The target, a lysozyme inhibitor LprI family protein from Methylomonas: MVVLQFILVLFSLNAFSNECDELPTGSGIRSDCDAKSSLETAEKELDVAYKKLLEILSKSDSYKKQADDLVESQMTWMKYREQFCSIKADINGGSSSWVASSYTYCKSGMAEQQSKELNNILSNFE

The starting design, an 83-residue minibinder: MTLEEDFEEAAKEIRKSDEEEAVELVKDLISYLLKKSKDKETREFLEFVLDSFELLLKDGRDVDDDTIDIYIDFVYEIIKDEN

Structure prediction before any mutation:
Amino acid sequence: MVVLQFILVLFSLNAFSNECDELPTGSGIRSDCDAKSSLETAEKELDVAYKKLLEILSKSDSYKKQADDLVESQMTWMKYREQFCSIKADINGGSSSWVASSYTYCKSGMAEQQSKELNNILSNFE
Amino acid sequence: MTLEEDFEEAAKEIRKSDEEEAVELVKDLISYLLKKSKDKETREFLEFVLDSFELLLKDGRDVDDDTIDIYIDFVYEIIKDEN
Repeated sequence: MVVLQFILVLFSLNAFSNECDELPTGSGIRSDCDAKSSLETAEKELDVAYKKLLEILSKSDSYKKQADDLVESQMTWMKYREQFCSIKADINGGSSSWVASSYTYCKSGMAEQQSKELNNILSNFE
Repeated sequence: MTLEEDFEEAAKEIRKSDEEEAVELVKDLISYLLKKSKDKETREFLEFVLDSFELLLKDGRDVDDDTIDIYIDFVYEIIKDEN
């Protein structure tokens, strides 16, 4: 019991360490780091939702076509997101670092939205 | 030889193969194209298709000829514009 509590405390201290926090607040390098971290988190969540749905559909004889359609749909969405976020970031403008940050945040927001849609579909399967 | 030419030769061999051999050849084709592709977007899509295909195989699901053909078509759609 006591040894387990010490292990949990050590993990908690490490969990509060964030690589972006060492960078200056308000700097372009911090903004880029935060944007990439946001995208990484959103894409991990999207990957979980996508793979969960794909597995359910793939295991079902009734949904075999929908499994293949989901793969194609997700590839189409990935291409759409790249094109849309490039347009949006370029129109917003600014320095090259701000354009890159805007592009990355756009991709992160769209990944969050796609996760919500996939989870809505998953709710039909409980 | 271009990625499209490499793809066409491999696709012909895959379509002649039985389903068990074809599964391994599809994985080999995607892995080969990943090594040859210079475009970041193409590599991202090829990785996505490979991950999706491997997920189908993870539970021992039999992959039939129709699914093989669909994945060959996915790969073609990804690489056709890179050359």

The site was a helical surface where the target's Tyr50, Leu54, Val71, Met75 and Met78 lay among charged residues, including Glu55, Lys64, Asp68, Lys79 and Glu82. The binder met it with helix 3, helix 4 and the loop between them. All structures and binding effects here came from computing and scoring models, with nothing measured.

Every mutation was in the binder, and every contact partner named belongs to the target. Each mutant was built on and compared with the baseline, the best design up to then.

## F45L/L56I

In helix 3, Phe45 rested on the target's Met75, Met78 and Lys79, while Leu56 grazed Ser58. The mutant was predicted to bind better and became the baseline. Leu45 kept Met78 and Lys79, and Ile56 settled against Leu54 and Ser58. A better steric fit at either position could explain the gain.

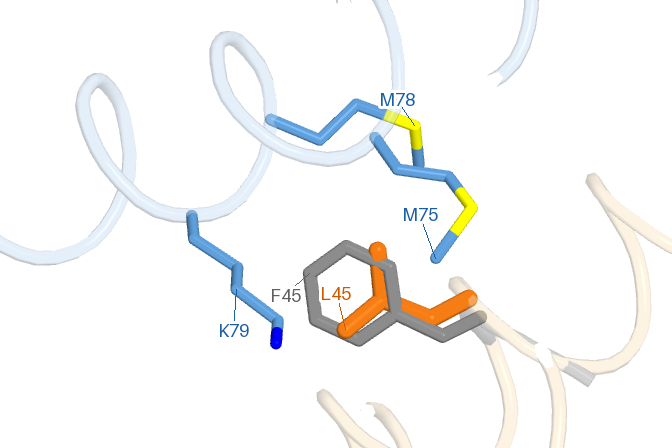
F45L with target Met75, Met78 and Lys79 (old side chain gray, new orange, target residues blue). Throughout, dashed lines are the polar contacts of just the one model drawn; the description keeps to bonds found in a majority of the models.

## E41Q/E44Q

Both helix 3 glutamates lay near the target's Glu82. Predicted binding was essentially unchanged, so the baseline stayed. Gln41 still touched Glu82, and Gln44 only brushed it and Met78, suggesting that repulsion here had cost little.

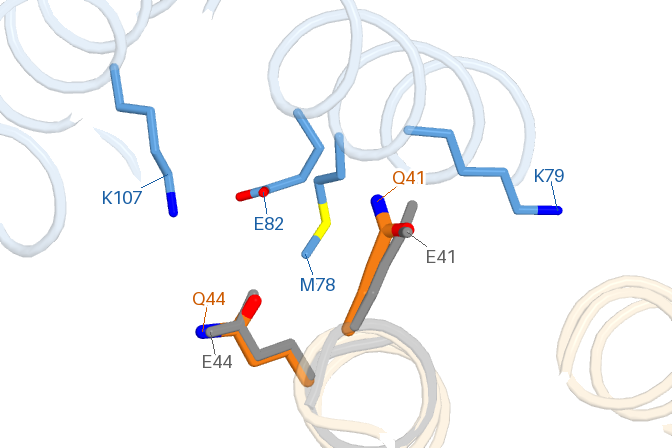
E41Q/E44Q with target Met78, Lys79, Glu82 and Lys107.

## L45W/F74W

Leu45 contacted the target's Met78 and Lys79, and Phe74 in helix 4 covered Val71, Glu72 and Met75. Predicted affinity decreased sharply. The binder shifted, with both tryptophans on Met78 and its Phe48 parted from Met75. Two large rings probably overcrowded this patch.

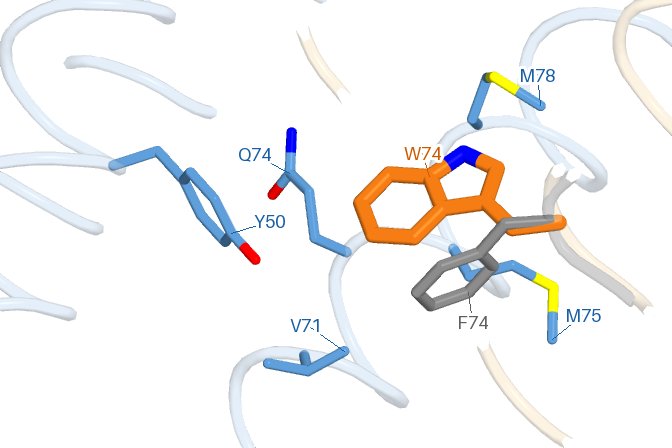
F74W, with the old binder overlaid on the new pose, beside target Tyr50, Val71, Gln74, Met75 and Met78.

## F48K/I70Y

Phe48 in helix 3 sat among the target's Tyr50, Gln74, Met75 and Met78, and Ile70 in helix 4 touched Asp68. This pair was predicted to weaken binding greatly. The pose moved, Lys48 formed a salt bridge with Asp47, and Tyr70 found no stable partner. A charge may suit this largely nonpolar spot poorly, though I70Y could share the blame.

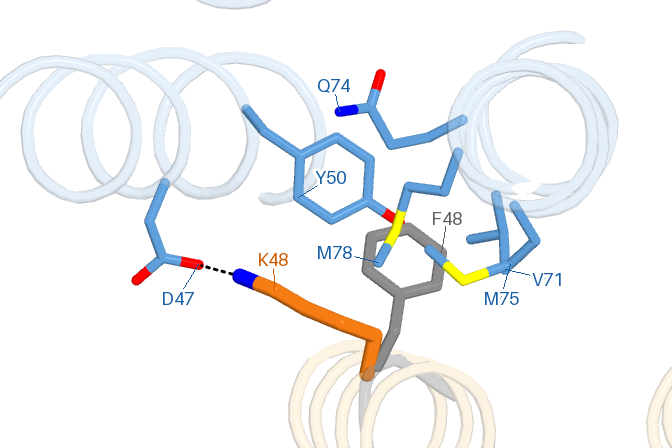
F48K with target Asp47, Tyr50, Gln74, Met75 and Met78.

## D51Q/E77D

Asp51 in helix 3 formed a salt bridge with the target's Lys51, and the backbone of Glu77 in helix 4 hydrogen-bonded to Lys79. The mutant was level with the baseline by the score. Gln51 lost the bridge, which was apparently dispensable, while Asp77 kept the backbone bond and approached Glu72.

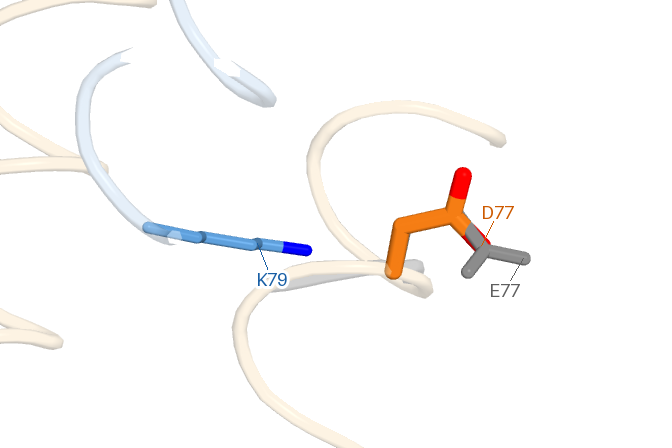
E77D with target Lys79.

## E41Y/F48Y

Glu41 touched the target's Glu82, and Phe48 lay against Tyr50, Gln74 and both methionines. Predicted binding was weaker. Tyr41 added Lys79, and Tyr48 hydrogen-bonded to Tyr50 and the backbone of Val71 and Met75, but binder Val49 lost Met75. The new bonds may not have repaid the cost of burying a hydroxyl.

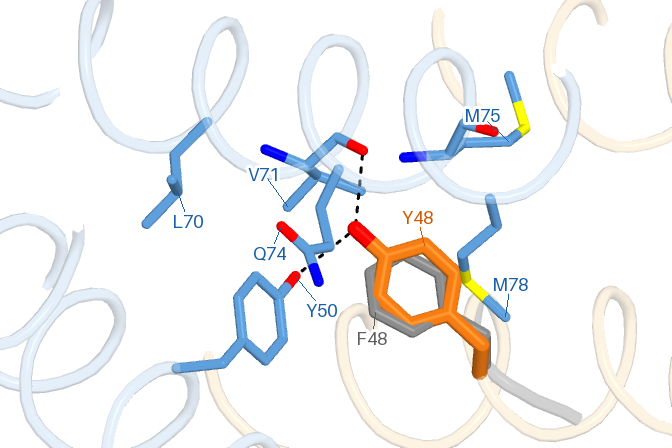
F48Y with target Tyr50, Val71, Gln74, Met75 and Met78.

## D64N/Y71P

The loop's Asp64 paired with the target's Lys64, and Tyr71 in helix 4 skimmed Asp68 and Val71. The result was far inferior by the score. Neither new residue held a contact, and binder Val49, Ile56 and Glu77 each lost one. Proline, which interrupts helical hydrogen bonding, was the likelier cause.

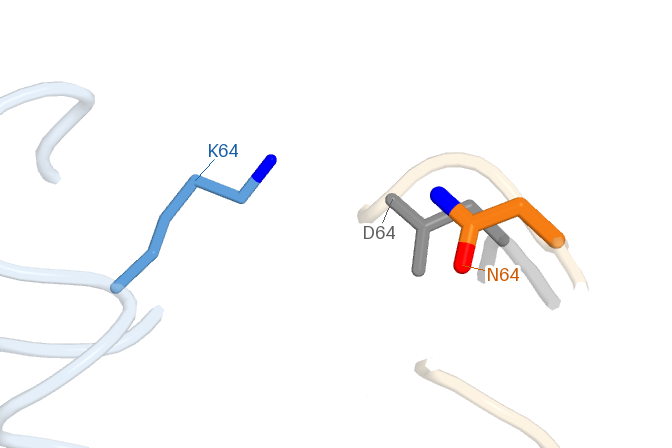
D64N with target Lys64.

## V49L/L55V

On helix 3, Val49 touched the target's Met75, and Leu55 lay across Lys51, Leu54 and Glu55. Predicted affinity increased, and both mutations were carried forward. The new residues kept the same partners, while binder Leu45 gained Met75. Redistributing bulk perhaps seated the helix better.

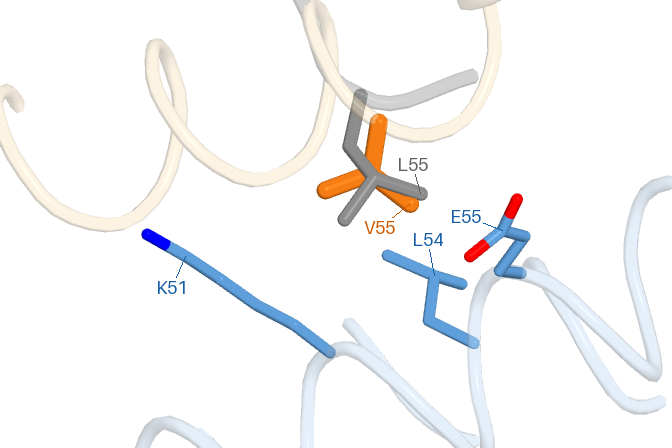
L55V with target Lys51, Leu54 and Glu55.

## K58R/D64W

Lys58 in helix 3 and Asp64 in the loop formed salt bridges with the target's Glu55 and Lys64, respectively. Predicted affinity hardly moved, and neither mutation was kept. Arg58 preserved its bridge, and Trp64 leaned on Lys64 and Lys65. New loop contacts may have offset the lost charge pair.

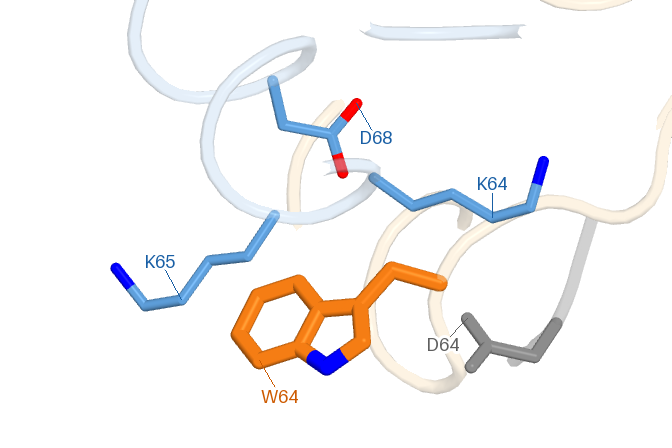
D64W, with the old binder overlaid on the new pose, beside target Lys64, Lys65 and Asp68.

## E41F/D59A

Glu41 now only grazed the target's Lys79 and Glu82, while Asp59, late in helix 3, sat near the like-charged Glu55. The mutations were predicted to strengthen binding and joined the baseline. Phe41 lay against Met78, Lys79 and Glu82, Ala59 met Ser58, and binder Arg61 and Tyr71 both gained polar bonds to Asp68. Added packing, reduced repulsion or both may have helped.

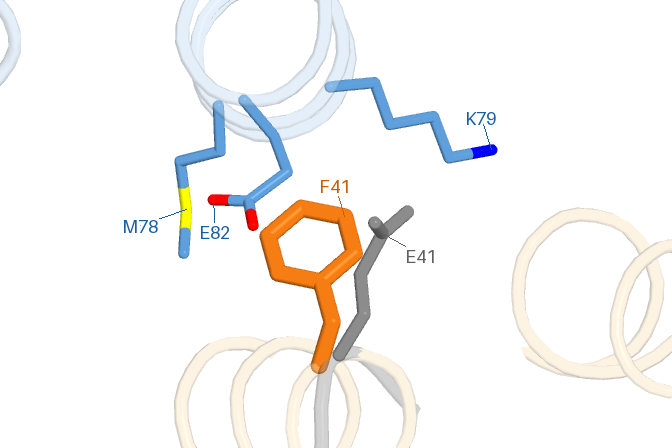
E41F with target Met78, Lys79 and Glu82.

## D62S/Y71Q

The loop's Asp62 scarcely reached the target's Lys64, while Tyr71 touched Val71 and hydrogen-bonded to Asp68. The mutant was predicted to bind about equally well and was set aside. Ser62 brushed Asp61 and Gln71 had no lasting partner, so the tyrosine's bond seemed to matter little.

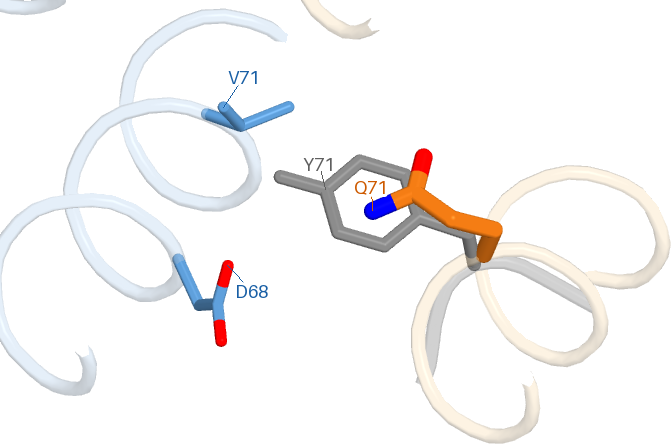
Y71Q with target Asp68 and Val71.

## F41M/L49M

Phe41 covered the target's Met78, Lys79 and Glu82, and Leu49 touched Met75. Predicted binding stayed similar. Met41 retained Met78 and Glu82, and Met49 switched to Val71. Flexible nonpolar side chains appeared to be adequate substitutes.

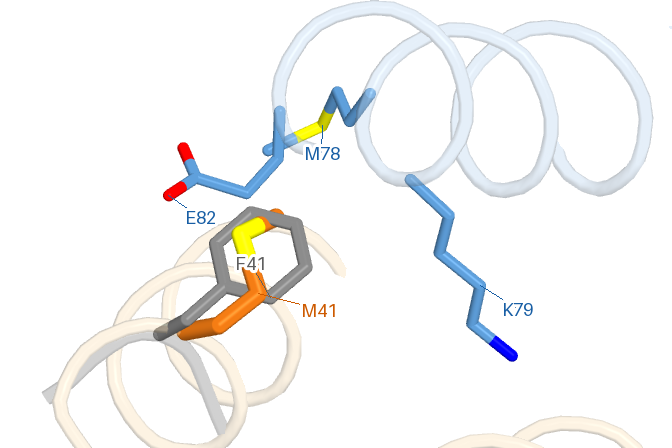
F41M with target Met78, Lys79 and Glu82.

## F48N/E77D

Phe48 contacted the target's Tyr50, Gln74, Met75 and Met78, and the Glu77 backbone bonded to Lys79. There was no clear change in predicted affinity. Asp77 kept that bond, but Asn48 touched only Met78. The contacts do not explain why losing the ring was tolerated.

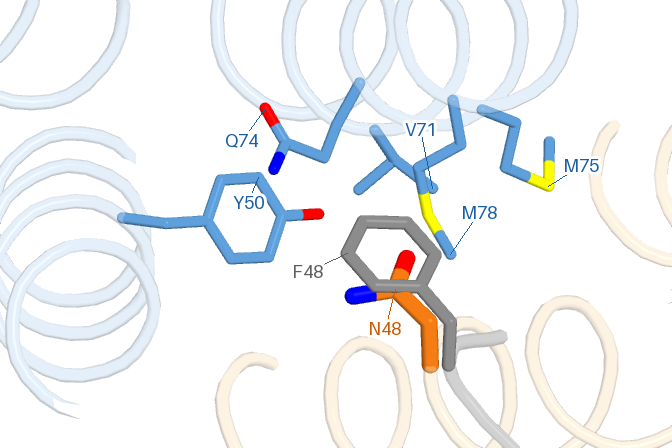
F48N with target Tyr50, Val71, Gln74, Met75 and Met78.

## Y71F/V75I

Tyr71 engaged the target's Asp68 and Val71, whereas Val75, also in helix 4, had no consistent partner. By the score, this was roughly a tie. Neither new residue held a contact, again suggesting that the tyrosine was optional.

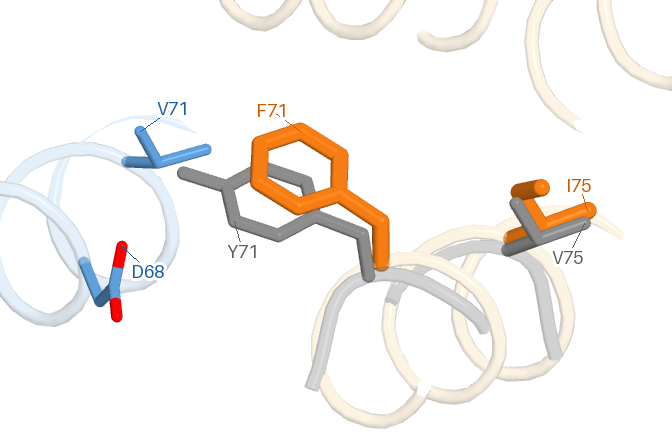
Y71F/V75I with target Asp68 and Val71.

## I70Y/F74A

Ile70 lightly touched the target's Asp68, and Phe74 rested on Val71, Glu72 and Met75. The mutant was predicted to bind worse. Tyr70 reached Glu72, but Ala74 made no stable contact and binder Tyr71 lost its partners. Helix 4 probably sat less snugly, through either mutation or both.

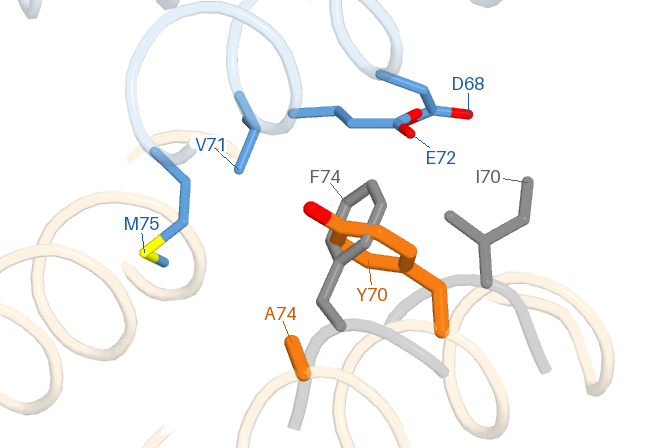
I70Y/F74A with target Asp68, Val71, Glu72 and Met75.

## F41E/I56L

Before these two reversions, Phe41 touched the target's Met78, Lys79 and Glu82, and Ile56 touched Leu54. Predicted binding was about the same, so the baseline stood. Glu41 kept only Glu82, and Leu56 skimmed Ser58 and Asp68. This hinted that D59A and F45L had mattered more in their pairs, though neither was tested alone.

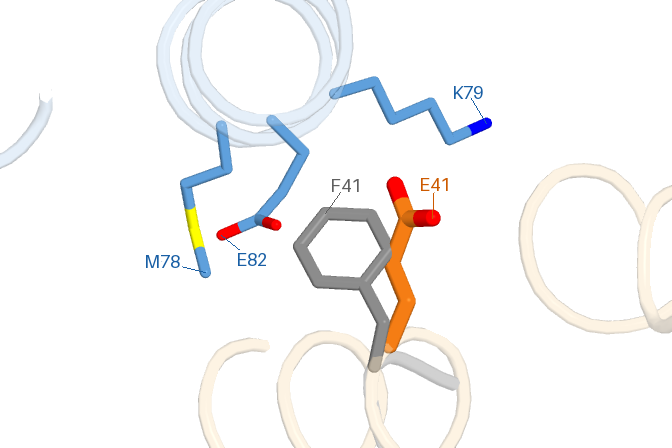
F41E with target Met78, Lys79 and Glu82.

## L45F/F74A

Leu45 lay on the target's Met78 and Lys79, and Phe74 on Val71, Glu72 and Met75. Predicted affinity decreased. Ala74 retained only Met75. Phe45 kept the leucine's partners while binder Phe41 lost them, so competition between the rings may have compounded the thinner packing at 74.

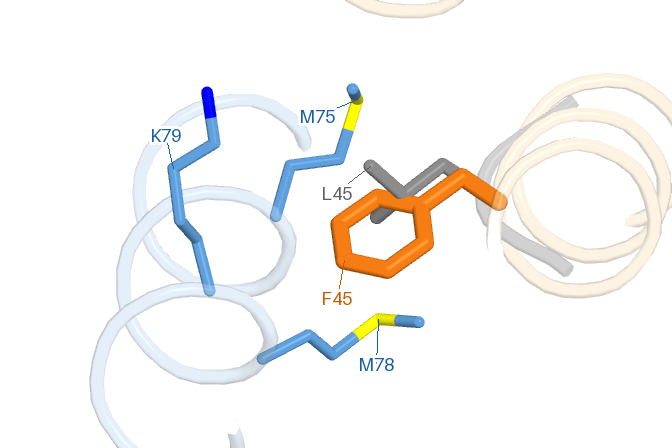
L45F with target Met75, Met78 and Lys79.

## F74Q/I78A

In helix 4, Phe74 and Ile78 shared the target's Met75, with Phe74 also on Val71 and Glu72. The pair was predicted to leave binding much as it was. The new glutamine touched Glu72, and Ala78 hardly reached Met75. A ring at 74 thus seemed inessential, although the contacts do not show why so much packing could be spared.

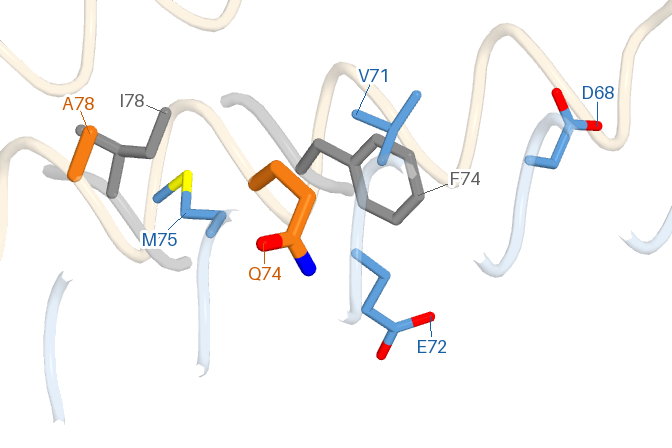
F74Q/I78A with target Asp68, Val71, Glu72 and Met75.

## The final design and what the target wants

The best design carried E41F/F45L/V49L/L55V/L56I/D59A and was predicted to bind far better than the start: MTLEEDFEEAAKEIRKSDEEEAVELVKDLISYLLKKSKDKFTRELLEFLLDSFEVILKAGRDVDDDTIDIYIDFVYEIIKDEN

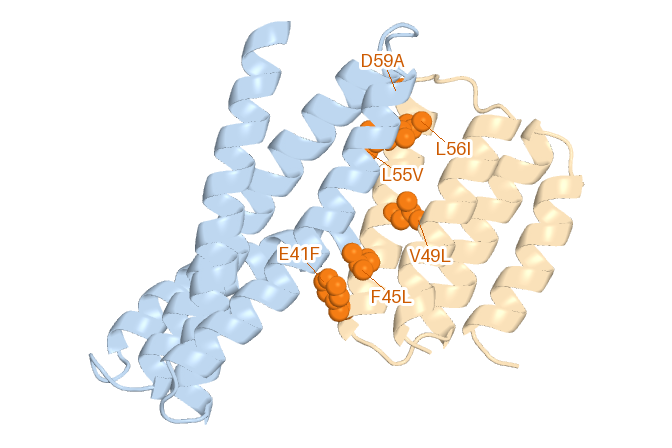
The final complex, with the target pale blue, the binder pale orange and the mutated side chains as orange spheres.

The predictions favored moderately sized nonpolar side chains along binder helix 3: leucines at 45 and 49 against the target's Met75 and Met78, valine at 55 against Leu54, and alanine in place of an acid at 59, near Glu55. Phenylalanines at binder positions 48 and 74 covered the center of the site, although mutants with asparagine at 48 or glutamine at 74 scored comparably. Positions 41 and 56 were permissive, and the polar contacts from 51, 64 and 71 appeared replaceable.

The predictions disfavored mutants with aromatic residues at 45, lysine or tyrosine at 48, tyrosine at 70, proline at 71, and tryptophan or alanine at 74. Each came with a second mutation, so these are cautions rather than isolated effects.